Q: Which surface of the target, xanthine phosphoribosyltransferase, does this 80-residue minibinder cover?

The target is MNKPSTFRETRPVSWQDVHRDSLALAGKLATEGPWHTIAAITRGGMTPAQILAIELGIRHVETIGIASYEGRDQGPPRILKACEGSGEGWLVVDDIVDTGATAEIVRTMLPEACLVAIYVKPDGEPLVDHYVTEIPQDVWIEFPWNQPATKG

The starting binder is SRRKRKKLRRRARKRIKYLRRKIKKEDSPELEQALSDLEAIYDAVDASINSGDEAQYNRLMQAYVQFLRDYAPYLIRLAQ

Predicted complex (target, then binder):
Amino acid sequence: MNKPSTFRETRPVSWQDVHRDSLALAGKLATEGPWHTIAAITRGGMTPAQILAIELGIRHVETIGIASYEGRDQGPPRILKACEGSGEGWLVVDDIVDTGATAEIVRTMLPEACLVAIYVKPDGEPLVDHYVTEIPQDVWIEFPWNQPATKG
Amino acid sequence: SRRKRKKLRRRARKRIKYLRRKIKKEDSPELEQALSDLEAIYDAVDASINSGDEAQYNRLMQAYVQFLRDYAPYLIRLAQ
């Protein structure tokens, strides 16, 4: 989701922040499991999922593609790539959970999966099993992959 | 294992409580009845959980999954 123009604050997050927080998340997850599959919600979930897969020793990696509706009409998010099964033993990873719309889709798709994120906002927090930090609802997180690569 | 099932039961409780907060009785009487039925199944399973009955846990998970499938479009809209 692109940044709405009415946020109170933009909070930048560095690559180092993402790495540190993803390692913290891995520490929480190491005491649970066993985990046999990790699925990244594309695209934002890919970086934390890679870090978690290495730290937890998970070799089976999947992706789940969920995109906003194209065009002028608003509708439910569109599933670009689904996964099948109960979700038992799966970790599903996003970078941040805001309102929880994506989380509800994941719950329907993989009802027994463990859904994790680095950050959550209050509206989405009840739908996430593990996270590192809760962010105020009106704060925009600017991830390093959304920042300009260069200005020079 | 029994420890794993206890953790999954706690996760199910958290989600059912969330649904209770978001779903208003006057919004949909049919949805309210469905949520009440799910809560009754959870309460029955919770009362028996110390017996280690895997069948009761499976019953709860089946009911929970069916609820999500039946009401997915509404639940997604609530979260948007």

A: The binder's first and third helices cover two short target helices and neighbouring loops, where prolines mix with charged side chains. Every structure and binding outcome here is computed, not measured. Substitutions are in the binder, and the residues they contact are the target's. Each candidate is compared with the baseline, the best design so far.

Q: Lys14 salt-bridges Glu125 and touches Pro126 and the Val128 backbone, Ile76 rests on Ile105, and Ala79 meets Thr99, Gly100 and Ala101. Is changing lysine 14 to histidine, isoleucine 76 to histidine and alanine 79 to asparagine deleterious?

A: Yes, severely, by prediction. No reliable pose emerges. Losing both a charge pair and a hydrophobic contact may be responsible.

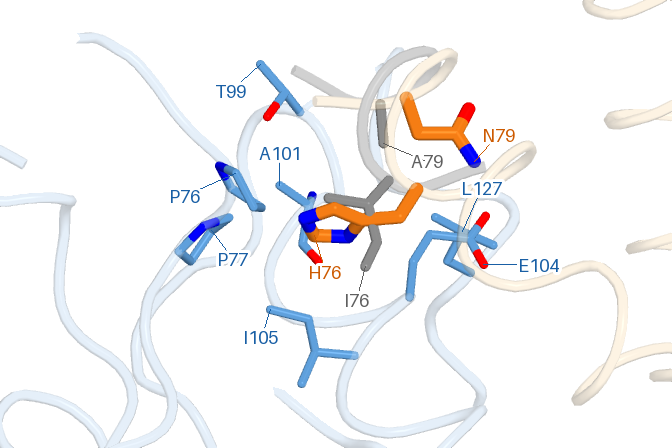
Isoleucine 76 to histidine and alanine 79 to asparagine are overlaid near Thr99 and Ile105, with old side chains gray, new ones orange and target residues blue. In every panel, a dashed line is a polar contact in that particular model; the description keeps to bonds found in a majority of the models.

Q: Gln80, at the binder's tip, grazes Gly75, Pro76, Pro77, Thr99 and Ala101. Do lysine 14 to isoleucine, isoleucine 76 to asparagine and glutamine 80 to phenylalanine leave binding better or worse?

A: Far worse, as modelled, with no dependable pose. Isoleucine cannot pair with Glu125, and polar asparagine probably suits Ile105 poorly.

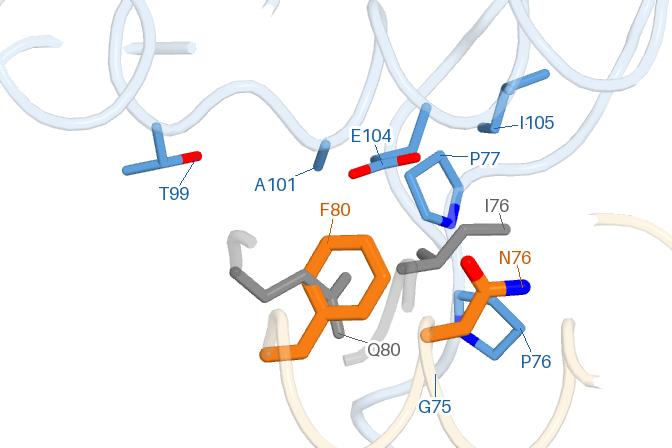
Glutamine 80 to phenylalanine and isoleucine 76 to asparagine are overlaid near Pro77 and Ile105.

Q: Do lysine 14 to asparagine, isoleucine 76 to arginine and alanine 79 to lysine compromise recognition?

A: Yes, predicted recognition suffers greatly, and placement is uncertain. Long, charged side chains may fit badly where isoleucine and alanine lay close against the target.

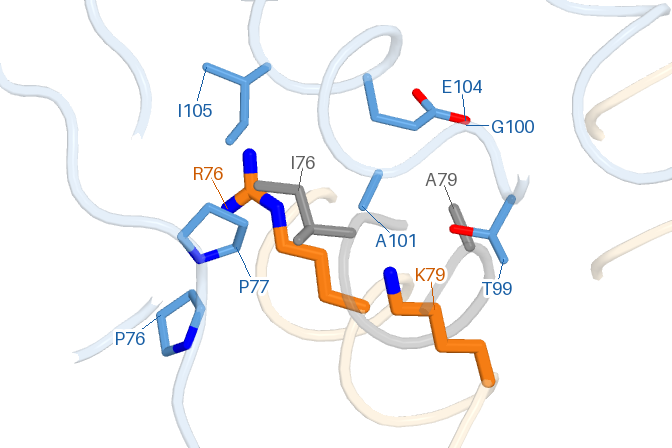
Alanine 79 to lysine and isoleucine 76 to arginine are overlaid near Gly100 and Ile105.

Q: Arg11 salt-bridges Asp129 and hydrogen-bonds to the Ala113 backbone, close to the target's like-charged Arg107. Do arginine 11 to lysine and lysine 14 to aspartate affect binding?

A: They seem to: predicted binding weakens sharply, without a settled pose. Aspartate could repel Glu125, and lysine offers fewer hydrogen bonds than arginine.

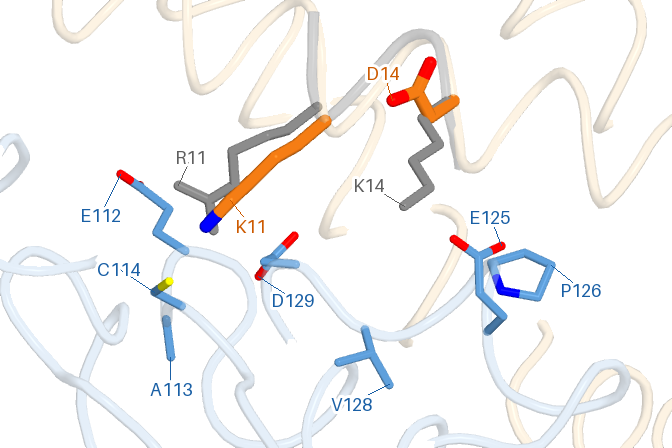
Arginine 11 to lysine and lysine 14 to aspartate are overlaid near Asp129 and Glu125.

Q: Suppose we introduce arginine 11 to phenylalanine and glutamine 80 to asparagine. What happens?

A: Computed binding decreases steeply, and no pose is convincing. Phenylalanine can make neither of Arg11's polar bonds, a likely cost.

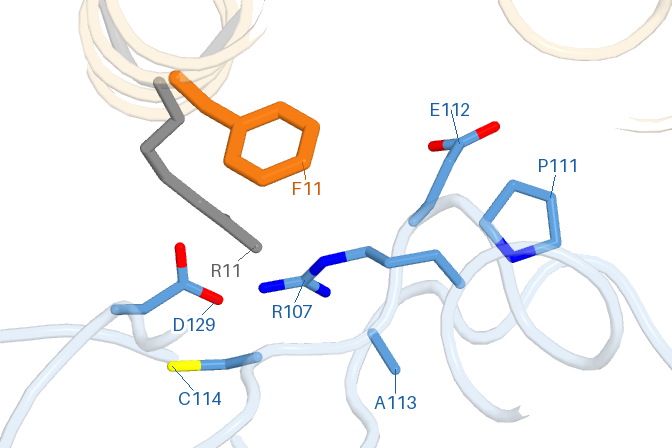
Arginine 11 to phenylalanine is overlaid near Ala113 and Asp129.

Q: Tyr18 lies on Pro126 and Leu127, Met61 on Glu112, and Leu68 on Arg107. Are tyrosine 18 to valine, methionine 61 to valine and leucine 68 to tyrosine likely to strengthen binding?

A: No, they probably weaken it greatly. The pose is unresolved; the valines may fall short of their partners, or tyrosine may crowd the interface.

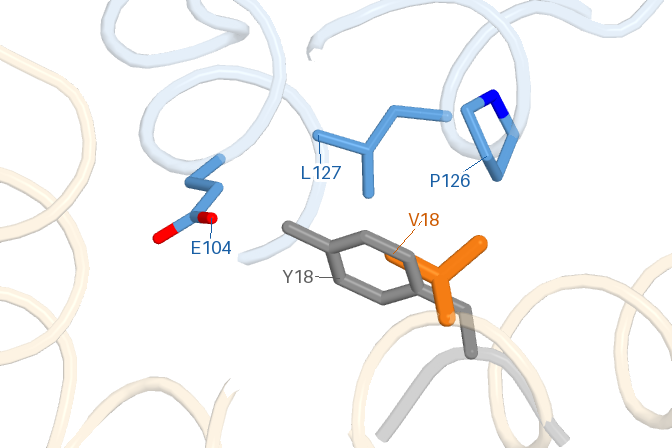
Tyrosine 18 to valine is shown with Pro126 and Leu127.

Q: Lys4 brushes Glu88, while Arg15 lies against Arg107 and salt-bridges Asp129. Are lysine 4 to asparagine and arginine 15 to glutamate deleterious?

A: Yes, the prediction is worse, with no trustworthy pose. Glutamate might complement Arg107, but repulsion from Asp129 and Glu104 could outweigh that.

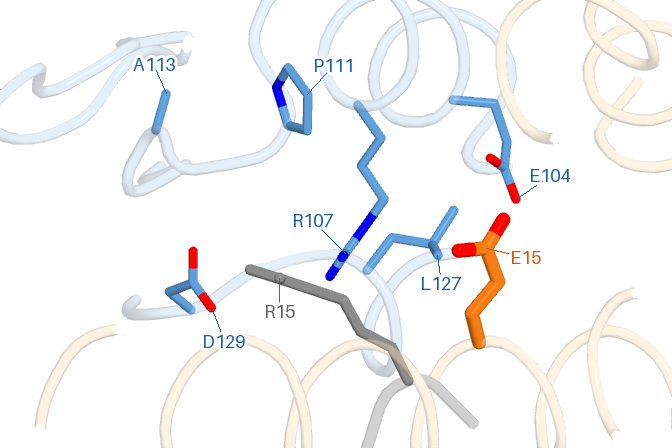
Arginine 15 to glutamate is shown with Glu104, Arg107 and Asp129.

Q: Tyr64 only skims Arg107, and Leu75 skims Glu104. Do tyrosine 64 to arginine and leucine 75 to tyrosine leave binding better or worse?

A: Much worse, by prediction, and the binder finds no clear position. Such light contacts do little to explain it.

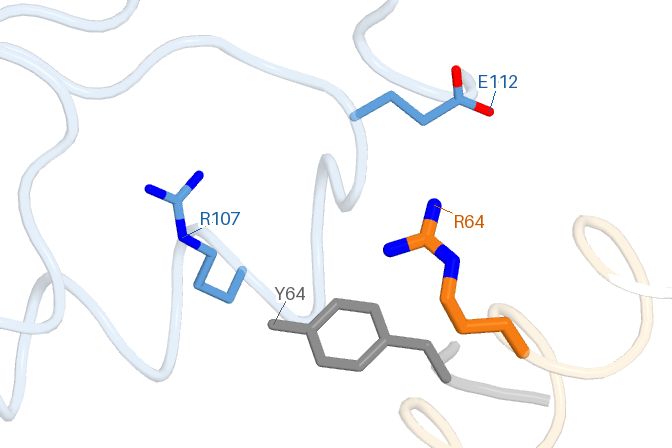
Tyrosine 64 to arginine is overlaid near Arg107 and Glu112.

Q: Do lysine 4 to arginine, tyrosine 18 to asparagine and isoleucine 76 to threonine compromise recognition?

A: Yes, modelled recognition is badly compromised, leaving no reliable pose. The smaller, polar residues at 18 and 76 probably cover Pro126 and Ile105 less well.

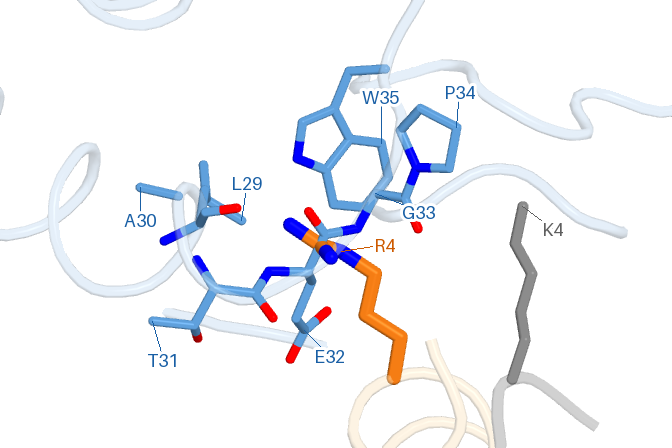
Lysine 4 to arginine is overlaid near Thr31 and Glu32.

Q: Does tyrosine 64 to tryptophan alone, beside Arg107, affect binding?

A: It seems to: predicted binding weakens drastically, and placement is doubtful. Tyrosine's slight contact doesn't explain this; perhaps it helps the binder hold its shape.

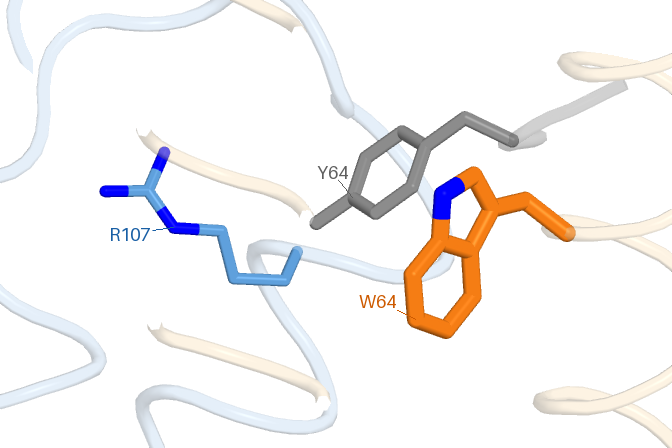
Tyrosine 64 to tryptophan is shown with Arg107.

Q: What happens with just methionine 61 to arginine, where methionine lies against Glu112?

A: Predicted binding increases, making this the baseline. Arg61 keeps the packing and adds a salt bridge to Glu112, the likely reason. Elsewhere, the binder's Arg15 trades Asp129 for Glu104 and stops packing against Arg107, and Tyr18 loses Leu127.

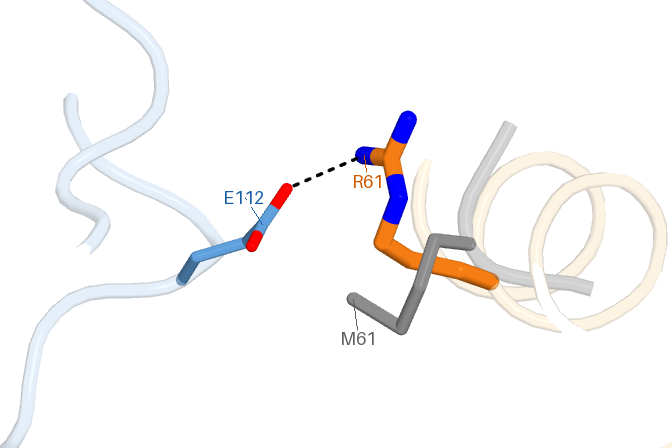
Methionine 61 to arginine is shown with Glu112.

Q: Arg11 now also touches Arg107 and bonds to the Pro111 backbone; Ile16 has no consistent contact. Are arginine 11 to isoleucine and isoleucine 16 to leucine likely to strengthen binding?

A: No, they probably weaken it considerably, with no credible pose. Isoleucine would forfeit the Asp129 salt bridge and the backbone hydrogen bonds.

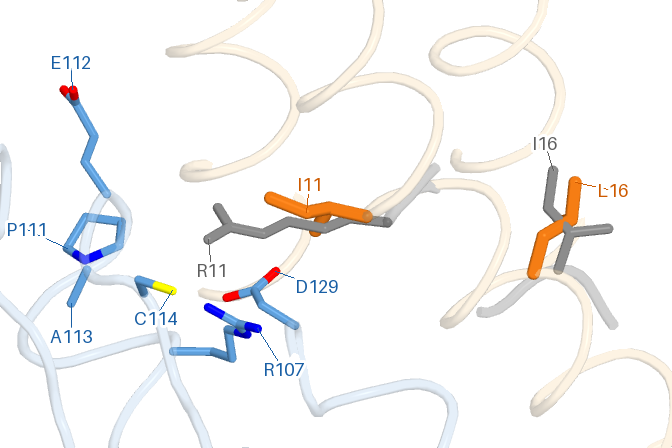
Arginine 11 to isoleucine and isoleucine 16 to leucine are overlaid with Ala113 and Asp129.

Q: Here Lys4 salt-bridges Glu88, and Tyr18 rests on Pro126. Are lysine 4 to arginine and tyrosine 18 to phenylalanine deleterious?

A: No, they are predicted to be advantageous, and both join the baseline. Arg4 makes no lasting contact, while Phe18 covers Pro126 and Leu127. The binder's Lys17 gains Glu125 and Pro126, and its Arg21 bonds to the Pro122 backbone. A ring without a hydroxyl may suit this nonpolar patch, though neither substitution is tested alone.

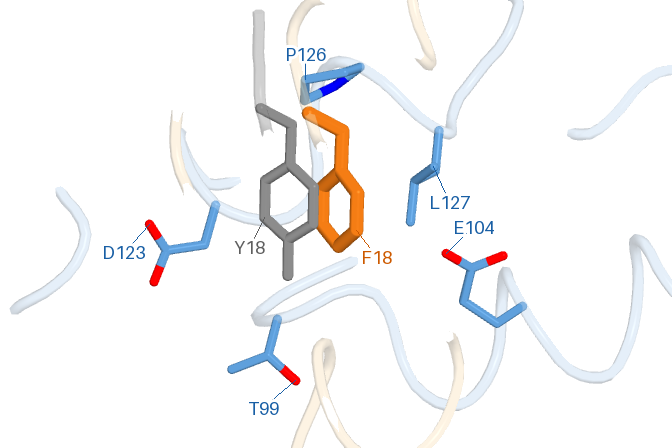
Tyrosine 18 to phenylalanine is shown with Pro126 and Leu127.

Q: Lys14 now contacts just Pro126 and the Val128 backbone, Arg61 pairs with Glu112, and Ala79 still meets Thr99 through Ala101. Do lysine 14 to leucine, arginine 61 to histidine and alanine 79 to glutamine leave binding better or worse?

A: Far worse, as computed, without a firm pose. Two positive charges leave an acidic surface, and glutamine may be too large beside Gly100.

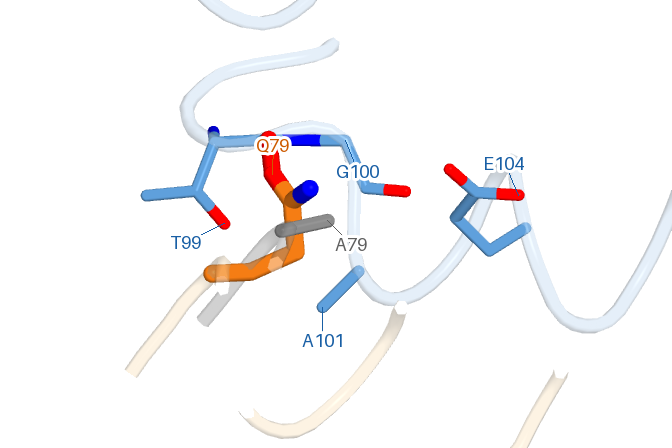
Alanine 79 to glutamine is shown with Thr99, Gly100 and Ala101.

Q: Ala12 and Leu78 have no regular target contact. Do alanine 12 to isoleucine, lysine 14 to arginine and leucine 78 to alanine compromise recognition?

A: No, predicted recognition improves, and all three enter the baseline. Arg14 keeps lysine's contacts and adds a salt bridge and a hydrogen bond to Glu125's backbone. Its branched, charged tip plausibly helps, although Ile12 and Ala78, still without steady contacts, could contribute indirectly.

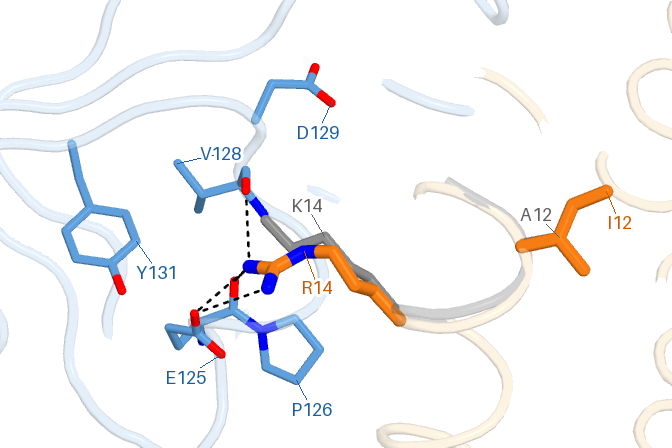
Lysine 14 to arginine and alanine 12 to isoleucine are shown with Glu125, Pro126 and Val128.

Q: Arg21 bonds to the Pro122 backbone, Val65 sits on Pro111, and Ala72 on Thr108. Do arginine 21 to lysine, valine 65 to arginine and alanine 72 to leucine affect binding?

A: They seem to: modelled binding weakens greatly, and the binder sits differently. Lys21 merely grazes Pro34, while Arg65 and Leu72 have no stable partners. The added bulk may prevent the third helix from lying close.

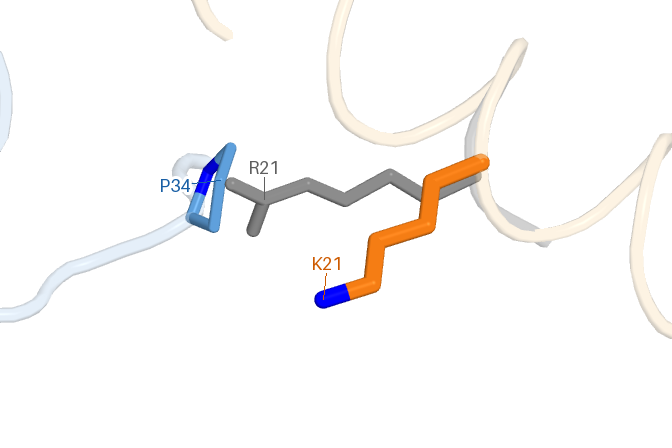
Arginine 21 to lysine is shown in an overlay with Pro34.

Q: Arg11 holds Asp129 and the Ala113 backbone, and Arg15 pairs with Glu104, both near the target's Arg107. What happens with arginine 11 to histidine and arginine 15 to glutamine?

A: Predicted binding decreases, so the baseline stays. His11 hydrogen-bonds to Arg107, Pro111 and Asp129, and Gln15 to Glu104 and Arg107. The binder's Tyr64 gains a bond to Arg107, while Gln80 loses one to Gly75. Relieving charge repulsion apparently doesn't make up for two lost salt bridges.

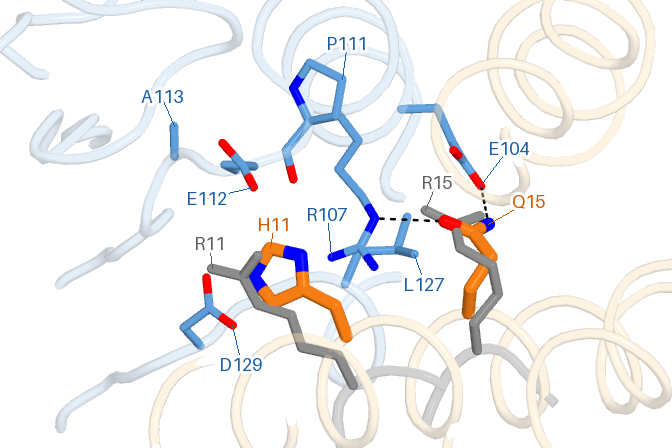
Arginine 11 to histidine and arginine 15 to glutamine are shown with Glu104, Arg107 and Asp129.

Q: Which design is best overall?

A: The one carrying Arg4, Ile12, Arg14, Phe18, Arg61 and Ala78. It is predicted to bind far better than the start, with a confidently modelled interface.

Its sequence is SRRRRKKLRRRIRRRIKFLRRKIKKEDSPELEQALSDLEAIYDAVDASINSGDEAQYNRLRQAYVQFLRDYAPYLIRAAQ

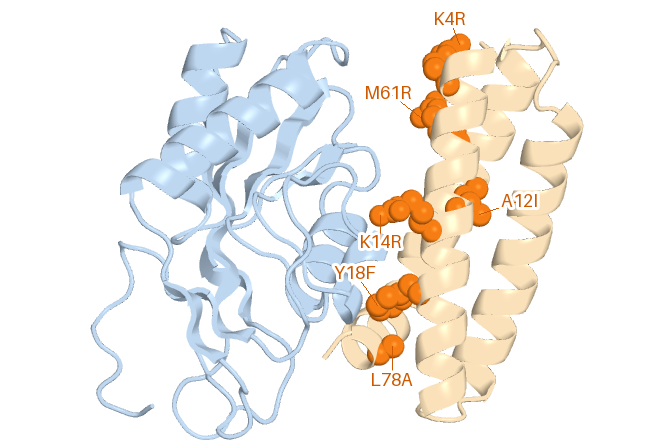
The final complex shows the target in pale blue, the binder in pale orange and the substituted side chains as orange spheres.

Q: What does this target want from a binder?

A: The predictions favor long, positive side chains facing its acidic residues: binder Arg11 with Asp129, Arg14 and Lys17 with Glu125, Arg15 with Glu104, Arg61 with Glu112, and Lys7 with Glu32. Arginines at 11, 14 and 21 also reach the target's backbone.

They favor nonpolar packing alongside: Phe18 on Pro126 and Leu127, Val65 and Leu68 on Pro111, Ile76 on Ile105, and small alanines at 72 and 79 against Thr108 and Gly100.

They disfavor neutral or acidic residues at 11, 14 and 15, loss of the ring at 18, polar residues at 76, added bulk at 65, 72 and 79, and tryptophan at 64. Only the last warning comes from a lone substitution; the others are inferred from combinations.